# Designing a minibinder against a Fur family nickel uptake regulator

The target was a nickel uptake regulator from Actinokineospora, a member of the Fur family of metal-sensing transcription factors.

Target sequence, possibly one domain of the protein: MDTAHSLEDRRAHLRATLHERGMRMTPQRQLVLDALLVLEHATPEQVCAHVQRATPTVNITTIYRTLELLEGLALVRHTHLGHGAPTYSVHEHQHVHLVCHRCGHVVESPKAVMDQLCGTLRATHGFELDASHLALSGTCQTCSQETP

Starting binder, 68 residues: YEEQFRELEMDPEEFHNLFRRQVREHYERGGSEREFERMLERNARIFRMTVEEFRQLVRAWREAARRQ

This is the structural model for those sequences.
């Protein structure tokens, strides 16, 4: 079983992201995010049904508003998959991958480390870098300290 | 607008951090005036206000911050 991305680990990452943005992981925010982690892609109605199994008093309008709040914080995103209502998912591209080309170790770094680079490329070349699909090659600290 | 904030578990300091971050990010990416207006409309919807009520809330917050 792949345990590197347990719900607890993913929840902890979301809490840290909220904290970085000046926000708390409140009970309602946690319930909505947990529902999305389990369902992976869900309409607001599906999220509401999932949340109401544990907390029946949460109403659908609160679910809609919480999803919009979290989307504005870039923790979730919505997509239109054909003809149905938009579905929401946890925003998967919050990190860039740093890959050691000597040993293959992968570090996930916050996407924000790329912000200055993105701005510079935009200013100097008019280039919109899509940092959410990047892997950066380099040498990890361990490999760097191994002198032949 | 205490009830609207309570419904979303939002305290005033969180609101100020949220909106300040949204404004900063908007200008850093070179966002247009229409995109800024859509941001206001989305926030107004989130907090169950009219856009004008939301503008007044933001204006009052800015005036209070300026006095510091």
């Amino acid at each position: 079983m792949d345990t590197a991305h347990s719900l607890e680990d993913r929840r902890a990452h979301l809490r840290a992201t909220l904290h970085e943005r000046g926000m708390r992981m409140t009970p309602q925010r946690q319930l909505v995010l947990d529902a999305l982690l389990v369902l992976e892609h869900a309409t607001p109605e599906q999220v509401c049904a999932h949340v109401q199994r544990a907390t029946p008093t949460v109403n659908i309008t609160t679910i809609y508003r919480t999803l919009e709040l979290l989307e504005g914080l870039a923790l979730v995103r919505h997509t239109h998959l054909g003809h149905g209502a938009p579905t929401y998912s946890v925003h998967e591209h919050q990190h860039v991958h740093l890959v050691c080309h000597r040993c293959g170790h992968v570090v996930e770094s916050p996407k924000a480390v790329m912000d200055q680079l993105c701005g510079t490329l935009r200013a100097t070349h008019g280039f919109e870098l899509d940092a959410s699909h990047l892997a950066l090659s380099g040498t990890c600290q361990t490999c760097s300290q191994e002198t032949p | 607008y205490e009830e609207q904030f309570r419904e979303l578990e939002m305290d005033p300091e969180e609101f100020h951090n949220l909106f300040r971050r949204q404004v900063r990010e908007h200008y850093e990416r070179g966002g247009s005036e229409r995109e800024f207006e859509r941001m206001l409309e989305r926030n107004a919807r989130i907090f169950r206000m009219t856009v004008e009520e939301f503008r007044q809330l933001v204006r009052a917050w800015r005036e209070a911050a300026r006095r510091q």

The site had two neighboring parts. Target residues Arg21 to Arg29 ran from one helix through a loop into the next, while Thr62 to Ala74 lay mostly along another helix. All structures and binding effects described here were computed, and none was measured. Each design was built from the best one so far, called the reference, and compared with it. Mutations always refer to the binder.

## The binder's loops and second helix

Design 1 combined E9N + R48E. Binder Glu9, in the first loop, hydrogen-bonded to target Thr26 and the Gln28 backbone, while its own backbone bonded to Arg24 and Arg29. Binder Arg48, in a later loop, lay against target Arg65 despite their like charges. The pair was predicted to impair binding severely, and the model could not place the binder reliably. The shorter, neutral asparagine may have failed to replace Glu9's bonds, although R48E could also have contributed.

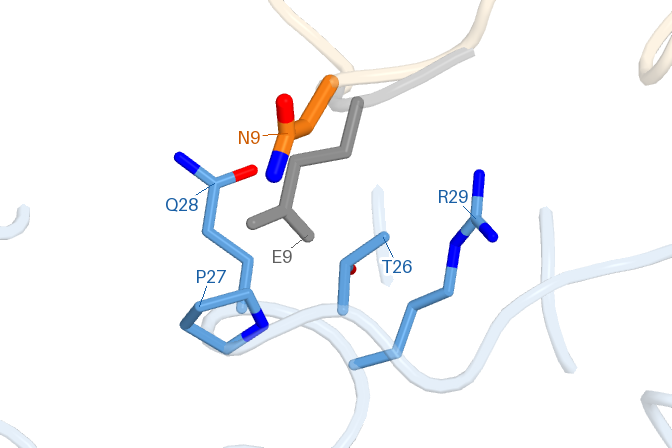
E9N beside target Thr26, Gln28 and Arg29, with the old side chain gray, the new one orange and target residues blue. Each close-up shows one of several predicted models, with close polar atoms joined by dashes; only those that persist from model to model count as bonds in the text.

Design 2 made E28R in the second helix, where binder Glu28 had no lasting contact with the target. It scored level with the reference and was not kept. The arginine found no partner either, which probably explained why the charge reversal mattered so little.

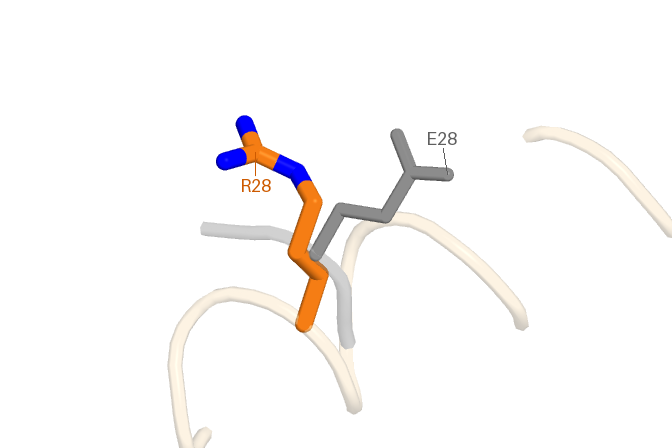
E28R, with no target residue near enough to be drawn.

Design 3 introduced R21F in the same helix. Binder Arg21 had rested against the target's own Arg21, bringing positive charges together. Predicted affinity increased, and this design became the reference. The phenylalanine packed against target Arg21, Gly72, Leu73 and Ala74. Binder Gln22 also gained contact with target Gly72, and binder Arg42 with target Glu68. The ring probably helped both by removing repulsion and by covering a largely nonpolar patch.

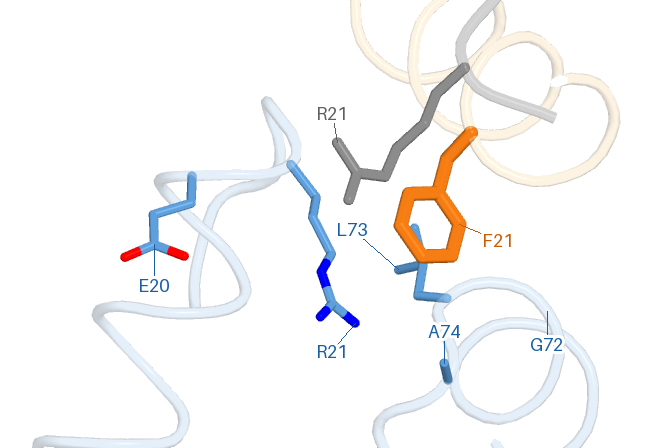
R21F among target Arg21, Gly72, Leu73 and Ala74.

Design 4 paired E14Y + R48Q. Binder Glu14, early in the second helix, touched target Met23, hydrogen-bonded to the Arg24 backbone and formed salt bridges with Arg24 and Arg29. Binder Arg48 still lay on target Arg65. The design underperformed badly in silico, with no dependable binding mode. Losing the acid between the target's arginines was a plausible cause, though neither mutation was tested alone.

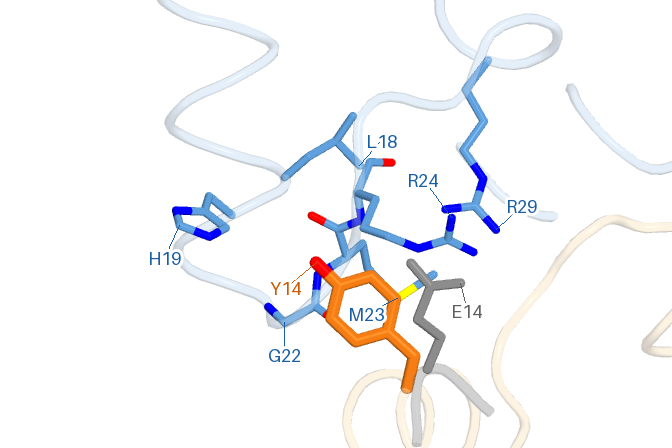
E14Y laid onto the earlier design's pose, near target Met23, Arg24 and Arg29.

## The first loop and the helices facing Arg65 and Glu68

Design 5 carried E9T + F47H, changing the binder glutamate at target Thr26 and a third-helix phenylalanine that only grazed target Arg65. By the model, it was far less likely to bind, and its placement was uncertain. Because Phe47 offered so little contact, suspicion fell mainly on the short threonine, although an effect of histidine on the binder's fold remained possible.

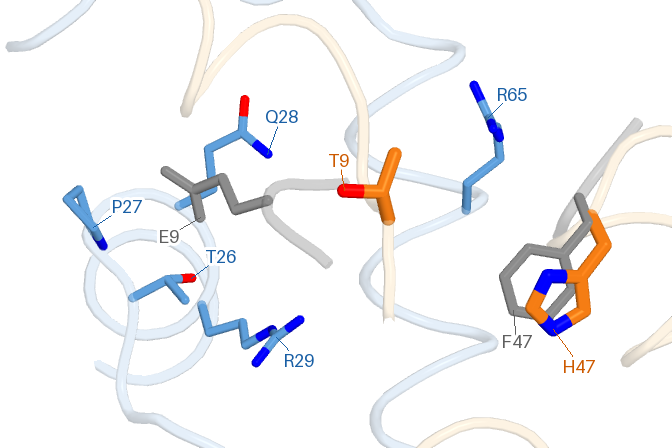
E9T + F47H laid onto the earlier design's pose, with target Thr26, Gln28, Arg29 and Arg65.

Design 6 combined L8K + R42L. Binder Leu8, ending the first helix, packed against target Arg65 and bonded through its backbone to Arg29. Binder Arg42, in the third helix, rested on target Glu68 and Gly72. Predicted affinity fell sharply, and no trustworthy complex emerged. Either change could have been responsible, since one put a positive charge near Arg65 and the other removed one beside Glu68.

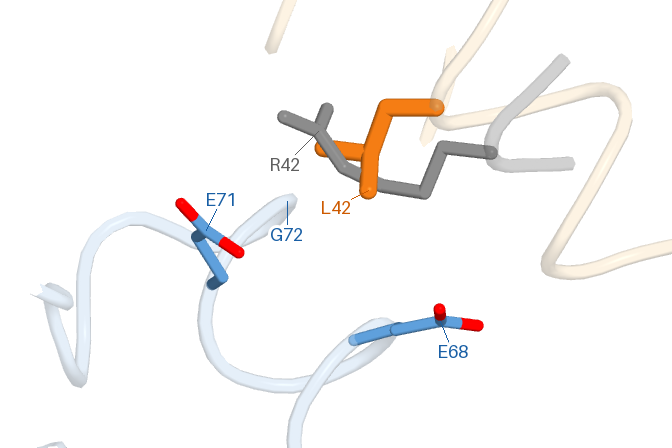
R42L near target Glu68, Glu71 and Gly72.

Design 7 made R42Y + R48N, replacing the binder arginines that lay on target Glu68 and Gly72 and on target Arg65, respectively. It scored below the reference. Tyr42 packed on Glu68 and hydrogen-bonded to its backbone, and Asn48 still touched Arg65, but binder Ile46 lost its backbone bond to Arg65. The new hydrogen bond and the relief of repulsion apparently did not make up for what was lost.

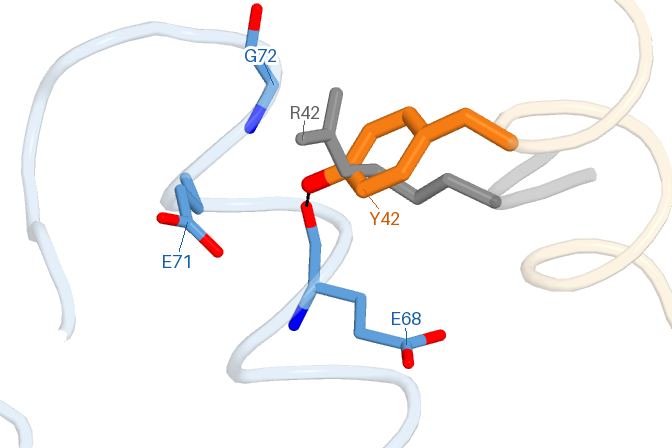
R42Y near target Glu68, Glu71 and Gly72.

Design 8 tested R45E alone. Binder Arg45, in the third helix, had packed against target Glu68 and formed a salt bridge with it. The mutation was predicted to impair binding. Glu45 held no steady contact, binder Arg42 came away from target Glu68, and binder Ile46 came away from target Leu69. Turning attraction into repulsion had probably loosened this stretch of helix.

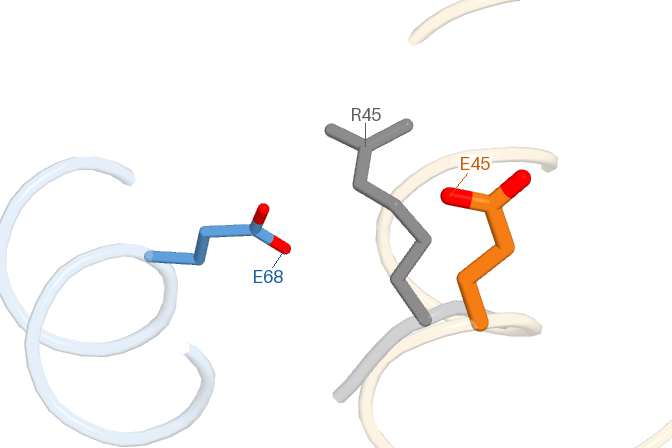
R45E opposite target Glu68.

Design 9 joined L8W + Q22L. Binder Leu8 had lain against target Arg65, and binder Gln22 against target Gly72. The design scored far below the reference, and the model found no convincing arrangement. Tryptophan may have been too bulky for the leucine's space, but its effect could not be separated from that of Q22L.

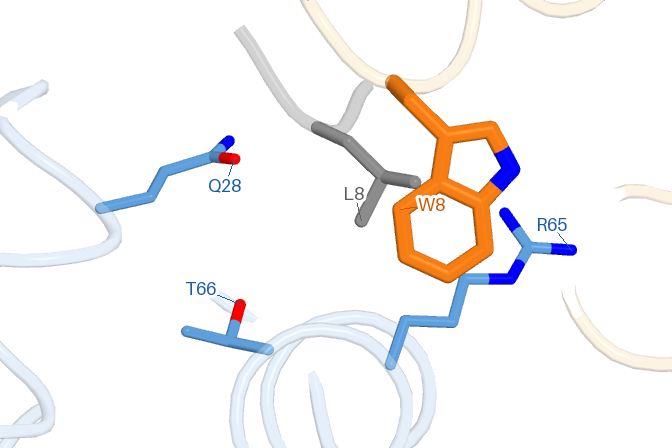
L8W near target Gln28, Arg65 and Thr66.

Design 10 combined E9P + I46F. Binder Glu9 had bonded to the target segment from Arg24 to Arg29, while binder Ile46 packed on target Glu68 and Leu69 and bonded through its backbone to Arg65. Predicted affinity decreased greatly. Phe46 kept those contacts and also packed on Arg65, but Pro9 only brushed Arg65. Binder Glu7 lost its links to target Gln28 and Arg65, binder Leu8 lost its bond to target Arg29, and binder Arg29 came near the like-charged target Arg122. Proline, which has neither a carboxylate nor a backbone NH, had probably dislodged the loop.

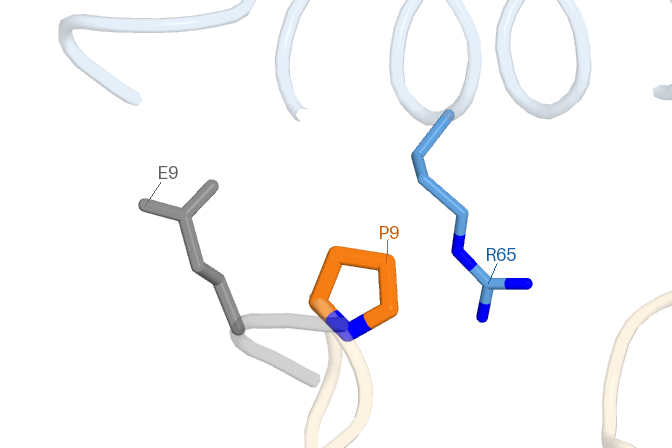
E9P with target Arg65, the old binder laid onto the new pose.

Design 11 paired E9P + R42E, replacing the binder's Glu9 at target Thr26 and its Arg42 at target Glu68 and Gly72. It fell far short of the reference in silico, and the binder's position was unresolved. Besides removing Glu9's bonding groups, the pair set an acid near Glu68, so both parts of the site may have suffered.

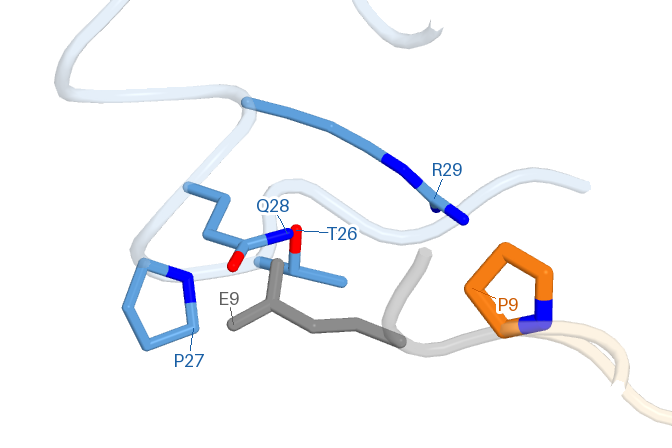
E9P laid onto the earlier design's pose, beside target Thr26 to Arg29.

## The contacts from Arg21 to Arg29 and around Gly72

Design 12 made E9S + F21R. Binder Glu9 had bonded to target Thr26 and Gln28, and binder Phe21 had covered the patch around target Leu73. The model rated binding much less likely and gave no reliable complex. F21R undid the earlier gain, but the starting binder had docked with that arginine, so the short serine probably added damage of its own.

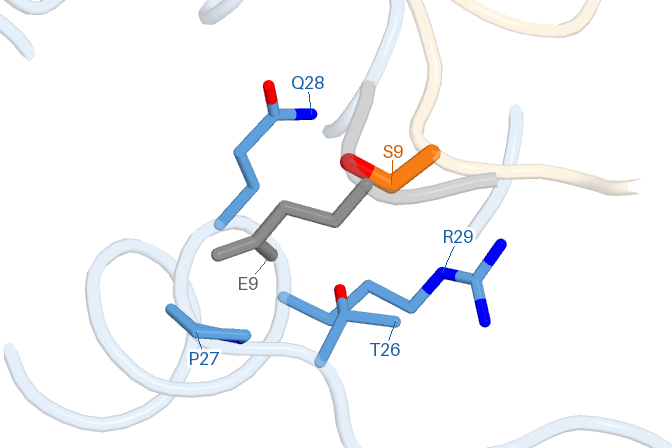
E9S beside target Thr26, Pro27, Gln28 and Arg29.

Design 13 combined L8Q + Q22K, at the binder residues touching target Arg65 and Gly72, respectively. It was predicted to weaken binding greatly and had no well-defined placement. Lysine, tryptophan and glutamine had all fared poorly at position 8, suggesting a need for a nonpolar side chain of moderate size, although each came with another mutation.

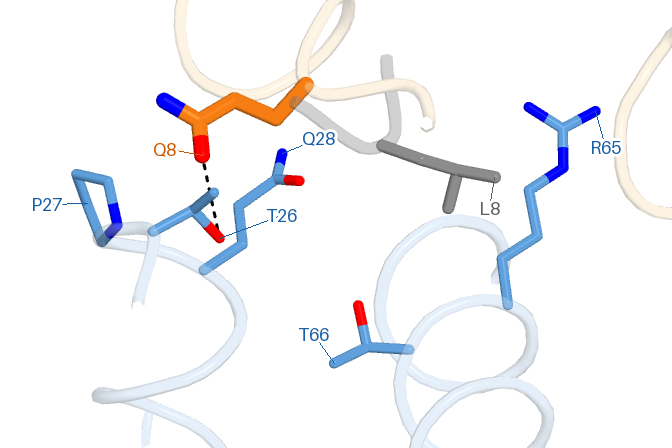
L8Q near target Gln28, Arg65 and Thr66.

Design 14 carried E9Y + E14D, altering the binder glutamates that engaged target Arg24 and Arg29. It scored far below the reference, without a credible docked structure. Aspartate kept the charge at position 14 but shortened its reach, while tyrosine removed the carboxylate at position 9. Either could have broken the polar network.

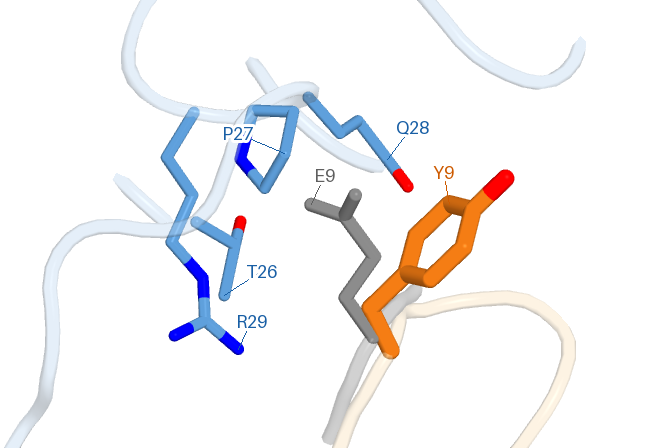
E9Y beside target Thr26, Pro27, Gln28 and Arg29.

## The margins of the interface

Design 15 made F19Y + E28R, at second-helix positions where neither binder residue had a persistent target contact. It outperformed the reference in silico and replaced it. Neither new side chain engaged the target steadily, so the contacts did not explain the gain. E28R alone had been neutral in the starting binder, which hinted at Tyr19 or the combination, but F19Y was never isolated.

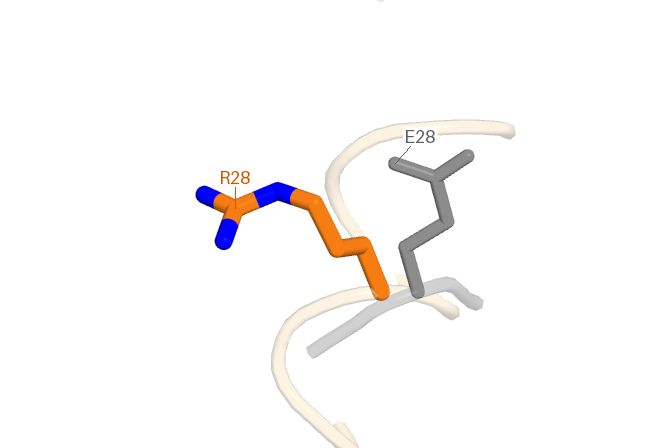
E28R, with the old binder laid onto the new pose and no target residue near enough to be drawn.

Design 16 introduced Q4E in the first helix, where binder Gln4 hydrogen-bonded through its backbone to target Arg65. Predicted affinity was essentially unchanged, and the reference stood. Glu4 kept the same bond, as might be expected of a contact that did not use the side chain.

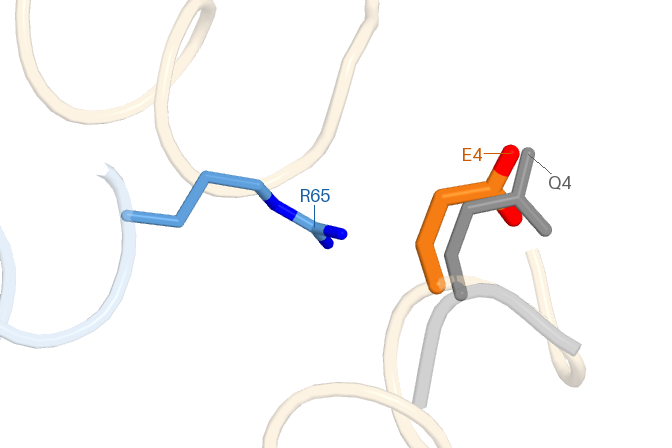
Q4E near target Arg65.

## What the target wants from a binder

Design 15 was the best overall. It carried F19Y + R21F + E28R, scored far above the starting binder and had a confidently predicted interface.

Final sequence: YEEQFRELEMDPEEFHNLYRFQVREHYRRGGSEREFERMLERNARIFRMTVEEFRQLVRAWREAARRQ

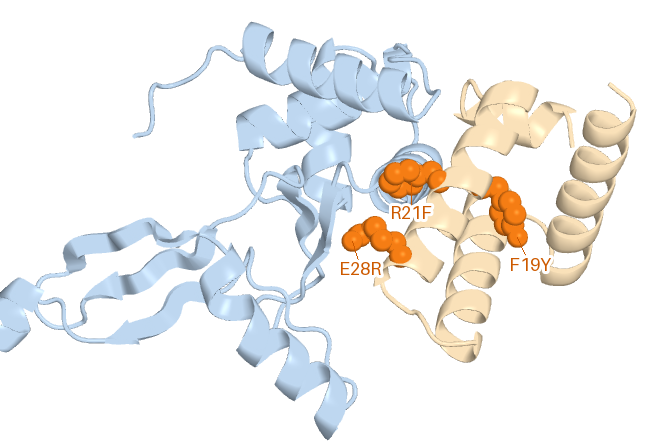
The final complex, with the target pale blue, the binder pale orange and side chains that differ from the start shown as orange spheres.

At the target's Arg24 to Arg29 segment, the predictions favored an acidic binder surface. Binder Glu9 supplied hydrogen bonds, Asp11 and Glu14 formed salt bridges, and the backbone from positions 7 to 9 bonded directly to the target. Every design that replaced Glu9, Glu14 or Leu8 was predicted to bind far more weakly, though always with a second mutation present.

Along the target helix, the favored arrangement placed binder Glu7 and Leu8 against Arg65, and binder Arg42 and Arg45 against Glu68. Nonpolar binder residues Met10, Leu18 and Ile46 covered target Leu69, and the aromatic Phe21 lay against target Arg21, Leu73 and Ala74. Single mutations gave the clearest support for a positive charge at position 45 and for phenylalanine over arginine at 21. Tyr19 and Arg28 were favored together for reasons that remained unclear.

The predictions argued against facing target Glu68 with an acid or target Arg21 with an arginine, and against disturbing the binder's first loop. An apparent charge clash was not always an easy gain, however: no design that replaced binder Arg48 beside target Arg65 matched its reference.